# Antibody variants against Immunity protein 51

The target is Immunity protein 51 from Actinomycetes: MDGVEVAEIAPGEYSLSLAAGTTDVDDVISELGHEPNGYFWEGIVELLVRSEAPTLEGRFSSDPEAGAFYATSTDRNALDDLAVLLHAVAADGHRLRRLVKFAEANGFEFDD

The starting antibody Fv, numbered sequentially along its heavy (H:) and light (L:) chains, with unprefixed residues reserved for the target, is: VH: EVQLQQSGAELVKPGASVKLSCTASGFTSNNYDVHWVKQRPEKGLEWIGRIYPSNGKTKYDPKFQDKATITADTSSNTAYLQLSSLTSEDTAVYYCAGVSSKPLDYWGQGTTLTVSS VL: DIQMTQSPASLSASVGETVTITCRASGNFLNHLAWYQQKQGKSPQLLVYNAEILKDGVPSRFSGSGSGTQYSLKINSLQPEDFGSYYCQHDSFPYTTFGGGTKLEIK

All structures and binding outcomes here are predicted, not measured.

## H:Y32E + H:Y52K + H:N55Y

This mutant is likely a far poorer binder than the starting design, which remains the working design. In CDR-H2, H:Y52 lies against Y39 and A66 and hydrogen-bonds to N37 and the D112 backbone, while H:N55 bonds to the D111 backbone. H:Y32 only grazes A66. The mutant cannot be placed reliably, so disruption of these contacts is only a plausible cause.

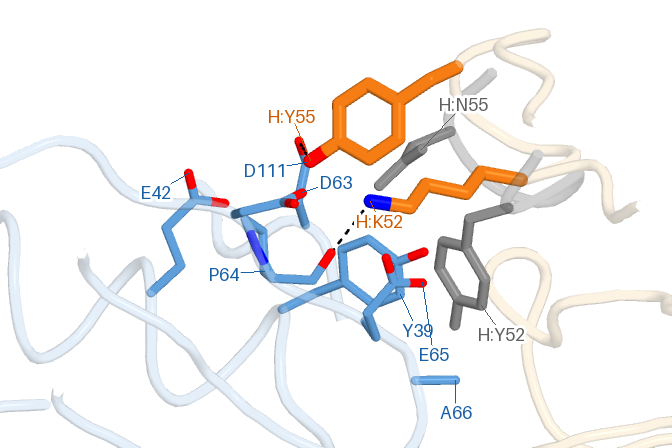
H:Y52K + H:N55Y near Y39, A66 and D111, with old side chains gray, new ones orange and target residues blue. Only one of the repeated predictions is pictured each time, with dashes for its possible hydrogen bonds; a bond that most other predictions lack is treated as absent in the text.

## H:K57R + H:S101G

This pair seems to enhance predicted affinity and is carried forward. Like the lysine, H:R57 rests on Y39 and forms salt bridges with E42 and D111; its broad guanidinium group may span the acids more effectively. Position H:101 in CDR-H3 has no stable contact before or after, so the contacts do not explain the gain.

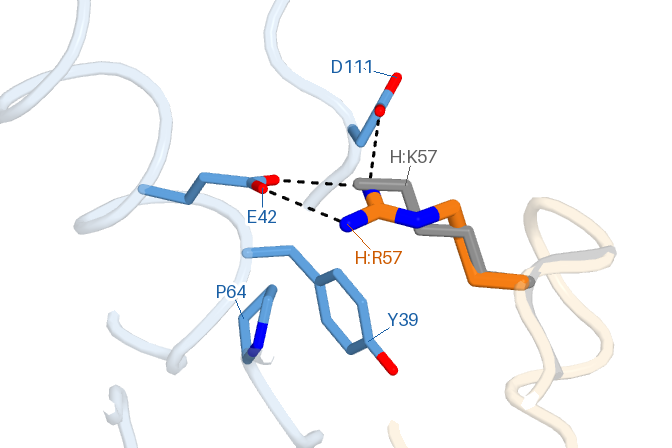
H:K57R beside Y39, E42 and D111.

## H:N31Y + H:R57T + L:L30I

There is reason to expect that these changes make binding much weaker, and they are discarded. No dependable pose emerges. Threonine is too short and lacks the charge to replace the H:R57 salt bridges, while tyrosine at H:31 may crowd the asparagine's site against E35 and N37. The change at L:L30, which touches A7, is more conservative.

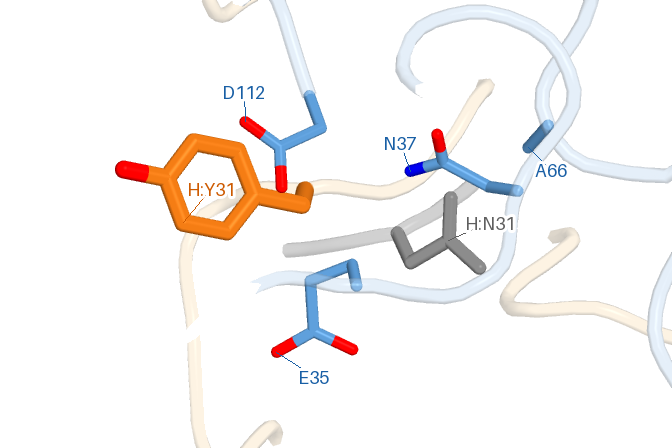
H:N31Y beside E35 and N37.

## H:Y52H + L:L30H + L:T96K

Carrying these changes, the modelled complex appears more stable, and the mutant becomes the working design. L:K96 gives a previously idle CDR-L3 position a salt bridge to E65, although H:R50 loses its own. Where leucine touched A7, L:H30 hydrogen-bonds to E5 and S15 and also covers V6, A7 and S17. Nearby, L:H32 engages Y70. H:H52 retains only the tyrosine's packing on Y39, suggesting that the light-chain gains outweigh the heavy-chain losses.

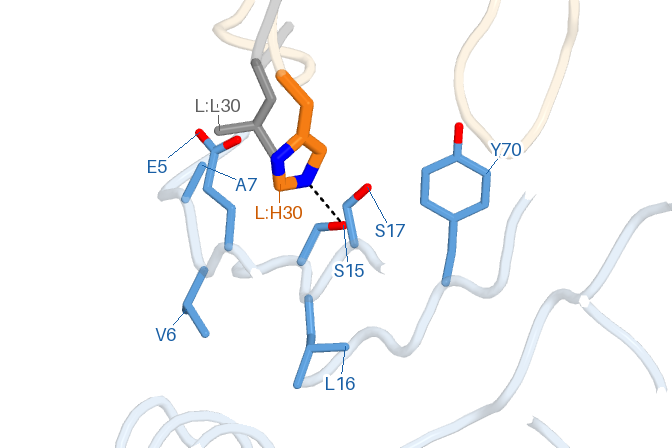
L:L30H among E5, A7, S15 and S17.

## H:R57K + L:H30L + L:P94I

The model says this combination greatly weakens the interface, so it is dropped. L:L30 touches E5 and A7 but cannot make the histidine's hydrogen bonds, and L:H32 leaves Y70. H:K57 keeps the salt bridges, while L:I94 adds packing on D63 and T72. The reversions may contribute, but neither is isolated.

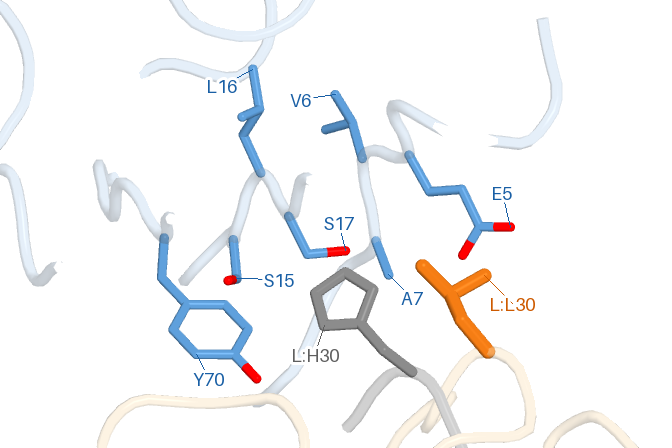
L:H30L beside E5, A7 and S15.

## H:K59Y + L:F93E

This mutant is likely a poorer binder than the working design and is not kept. H:Y59 still touches D63 but forfeits the salt bridge. L:E93 bonds to S15, yet gives up the phenylalanine's packing on I9 and T72 and brings negative charge close to D63. Both changes plausibly worsen the electrostatics around that aspartate.

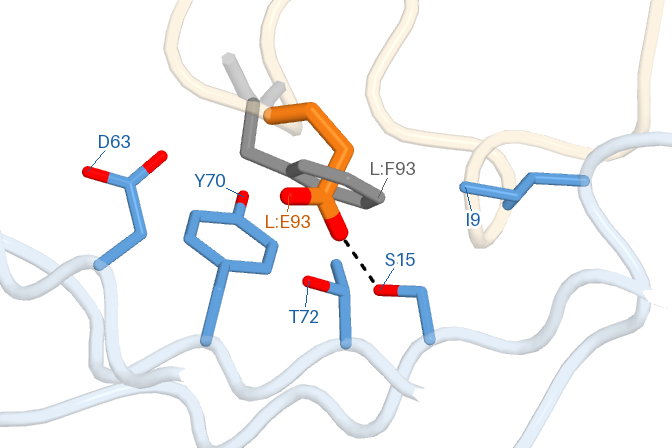
L:F93E among I9, S15, D63 and Y70.

## H:D33N + H:R57K + L:F93N

These changes seem to diminish predicted affinity sharply and are set aside. H:D33 bonds to the A66 backbone but lies near the like charge of E65. Any relief from neutralizing it fails to offset the mutant's costs, which may include losing the arginine and the L:F93 ring. Without a credible pose, the cause remains open.

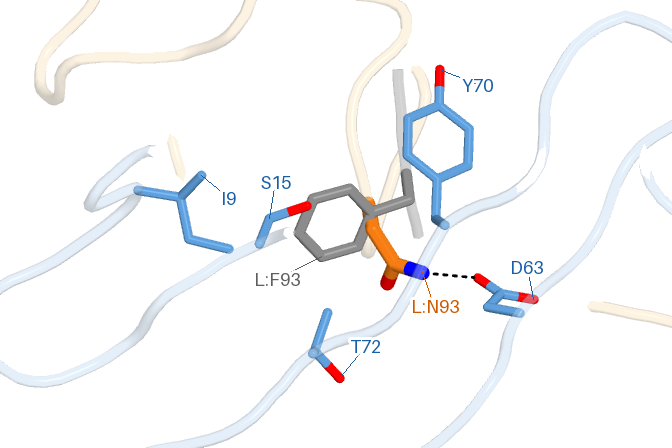
L:F93N near I9, Y70 and T72.

## H:H52W + L:F29T + L:F93M

Weaker binding is expected from this set, leaving the working design unchanged. H:W52 stays on Y39 and bonds to the D111 backbone, but H:N55 loses its bond there. L:T29 drops the phenylalanine's contact with I9, and L:M93 also loses I9 while retaining Y70 and T72. Uncovering this hydrophobic target residue is a plausible cost.

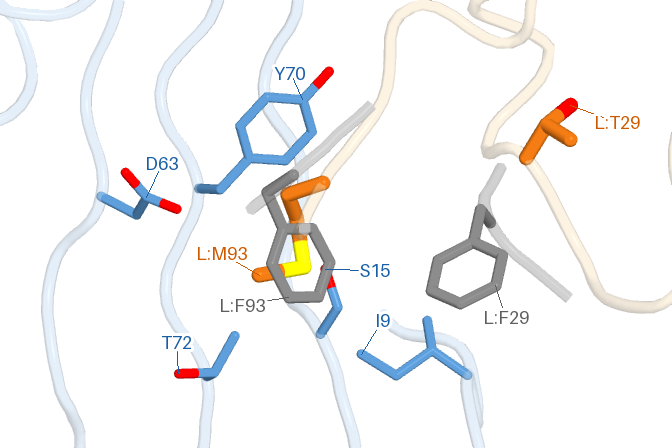
L:F29T + L:F93M around I9, Y70 and T72.

## H:Y32W + L:N28D + L:S92T

With these changes, the predicted complex appears about as stable as the working design, which is retained. H:W32, like tyrosine, only brushes A66. L:D28 pairs its backbone with that of E8, and L:T92 trades packing on Y70 for a backbone bond to S15. L:H30 loses S15 and S17, so gains and losses may cancel.

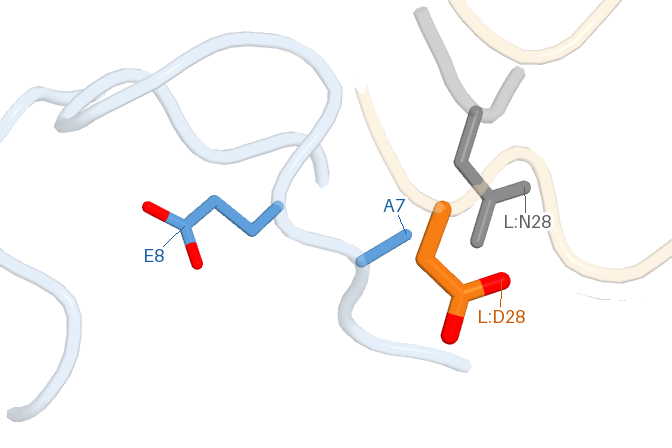
L:N28D beside A7 and E8.

## H:D33N + L:G27E + L:N28D + L:F29D

The model says these changes severely weaken the interface, and they are rejected. No trustworthy pose is obtained. Consecutive carboxylates in CDR-L1 would face a strand bearing E5 and E8, inviting repulsion, and the L:F29 ring is removed from I9. H:D33N may also disturb the contact with A66.

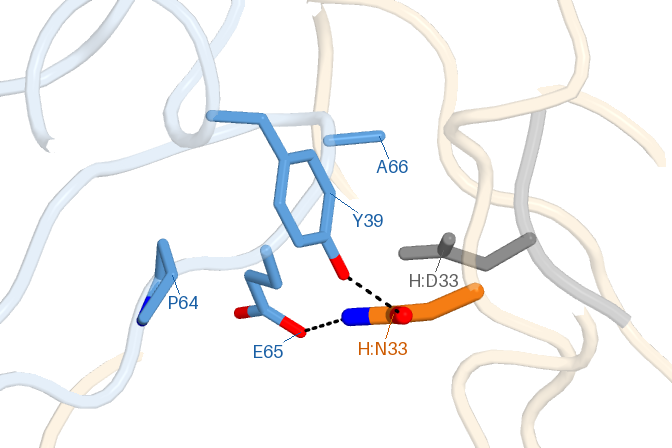
H:D33N near E65 and A66.

## H:N31L + H:Y32V + L:S92V + L:F93T

This mutant is likely a poorer binder and is not adopted. H:L31 loses the asparagine's hydrogen bond to N37 and its packing on E35. L:T93 bonds to D63 but no longer reaches I9 or T72, while L:V92 stays on Y70. New packing by H:V32 on Y39 and A66 apparently cannot compensate, particularly as H:N55 leaves D111 and H:R57 leaves Y39.

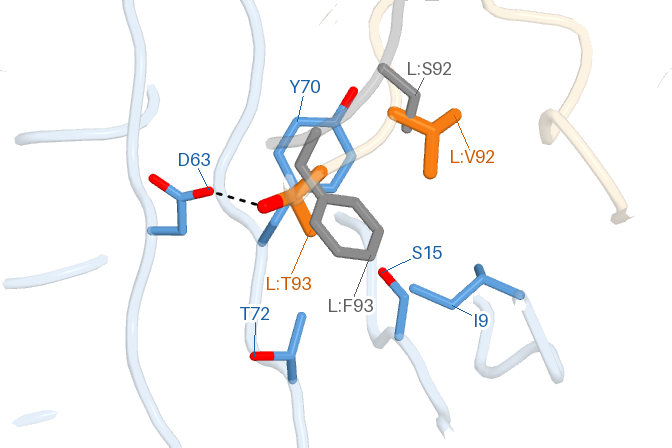
L:S92V + L:F93T beside D63 and Y70.

## L:H30V + L:S92G + L:F93G

These changes seem to enhance predicted affinity, and they enter the working design. Local contacts actually shrink: L:V30 retains only packing on E5, and the glycines merely skim the surface around Y70. Elsewhere, H:R50 exchanges its D63 salt bridge for contacts with Y39 and E65, and H:H52 reaches A66. A less bulky, more flexible CDR-L3 may let the antibody settle differently. Neither the histidine's bonds nor the L:F93 ring therefore appears indispensable.

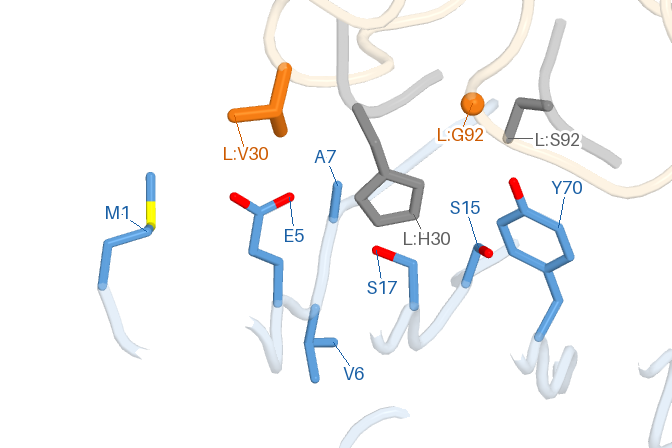
L:H30V + L:S92G near E5, S15 and Y70.

## H:V99T + H:K102T + L:N28D + L:P94F

There is reason to expect stronger binding from this set, which is carried forward. Whereas proline touched D63 and Y70, L:F94 packs on I9 and T72 and bonds to D63 through its backbone, perhaps taking over the former role of L:F93. L:D28 lies on A7 and pairs with the E8 backbone. L:S26 gains a bond to the I9 backbone, and H:R50 recovers its D63 salt bridge. Neither CDR-H3 position contacts the target steadily, before or after.

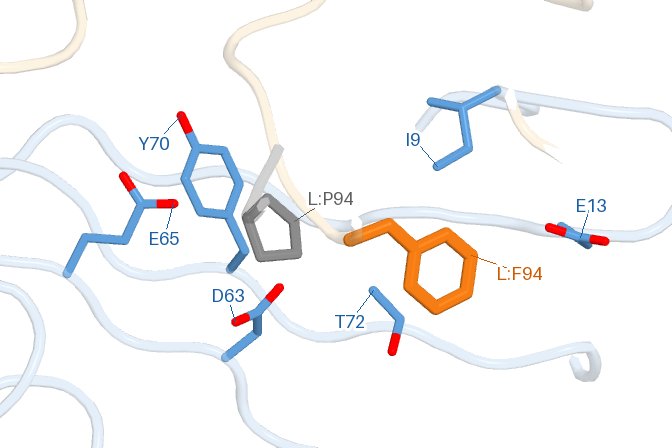
L:P94F among I9, D63 and T72.

## H:N55H + L:D28N + L:K96Y

Carrying these changes, the modelled complex appears far less stable, so the working design stands. H:H55 and L:N28 reproduce their predecessors' contacts. L:Y96 hydrogen-bonds to E65 but cannot form the lysine's salt bridge. That lost charge pair is the clearest suspect, though it is not tested alone.

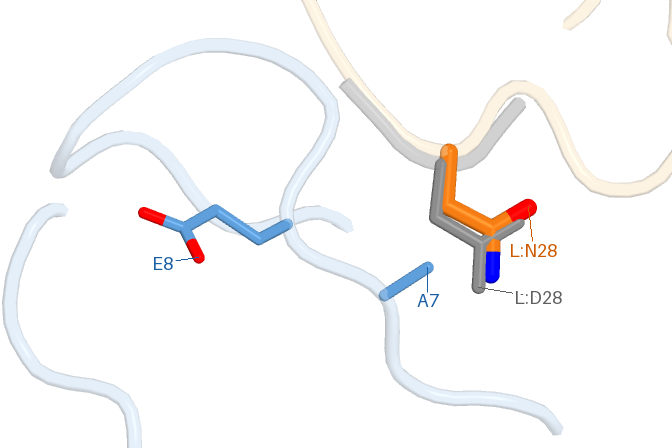
L:D28N beside A7 and E8.

## H:G101E + L:D28S + L:F29Y + L:G93S

The model says this combination weakens the interface, and it is not retained. L:Y29 shifts from I9 to A7, L:S28 keeps a bond to the E8 backbone but leaves A7, and L:S26 loses I9 and A10. CDR-L1 thus seems to loosen, despite L:S93 engaging S15 and Y70. H:E101 makes no steady contact where glycine grazed G67.

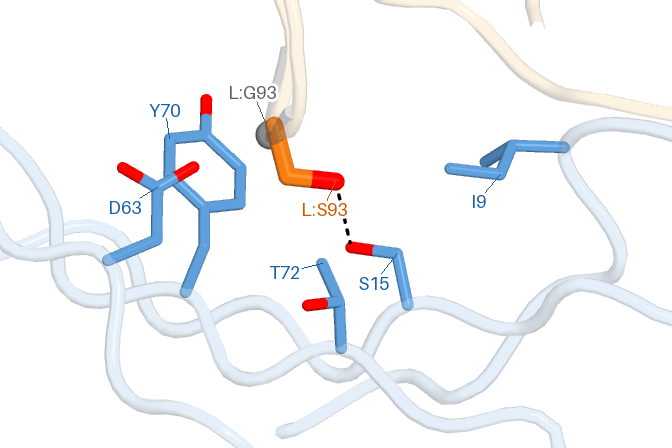
L:G93S beside S15 and Y70.

## The resulting design

The best design is the one produced by H:V99T + H:K102T + L:N28D + L:P94F. It has a confidently modelled interface and is predicted to bind far better than the start.

Its sequence is: VH: EVQLQQSGAELVKPGASVKLSCTASGFTSNNYDVHWVKQRPEKGLEWIGRIHPSNGRTKYDPKFQDKATITADTSSNTAYLQLSSLTSEDTAVYYCAGTSGTPLDYWGQGTTLTVSS VL: DIQMTQSPASLSASVGETVTITCRASGDFVNHLAWYQQKQGKSPQLLVYNAEILKDGVPSRFSGSGSGTQYSLKINSLQPEDFGSYYCQHDGGFYKTFGGGTKLEIK

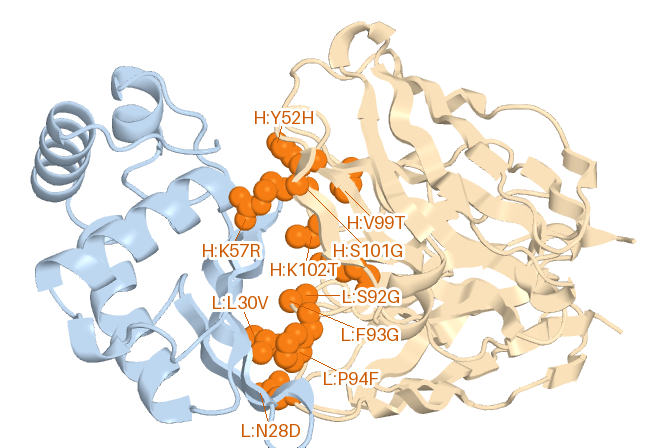
The whole final complex, with the target pale blue, the binder pale orange and side chains that differ from the start shown as orange spheres.

## What the target asks of a binder

Because the changes come in groups, individual preferences remain inferences. The predictions favor positive side chains facing the target's acids: arginine at H:57 for E42 and D111, H:R50 and H:K59 around D63, and lysine at L:96 for E65. They also favor compact polar residues alongside these, with H:N31 at N37, H:D33 at A66, H:H52 on Y39 and H:N55 at the D111 backbone.

On the light chain, the favored arrangement covers I9 with phenylalanines at L:29 and L:94, pairs the CDR-L1 backbone with E8 and I9, and combines valine at L:30 with glycines at L:92 and L:93. The predictions argue against removing the basic residues, placing a carboxylate beside D63, clustering acids in CDR-L1, or enlarging H:31 and H:55. Additional local contacts do not by themselves ensure better predicted binding.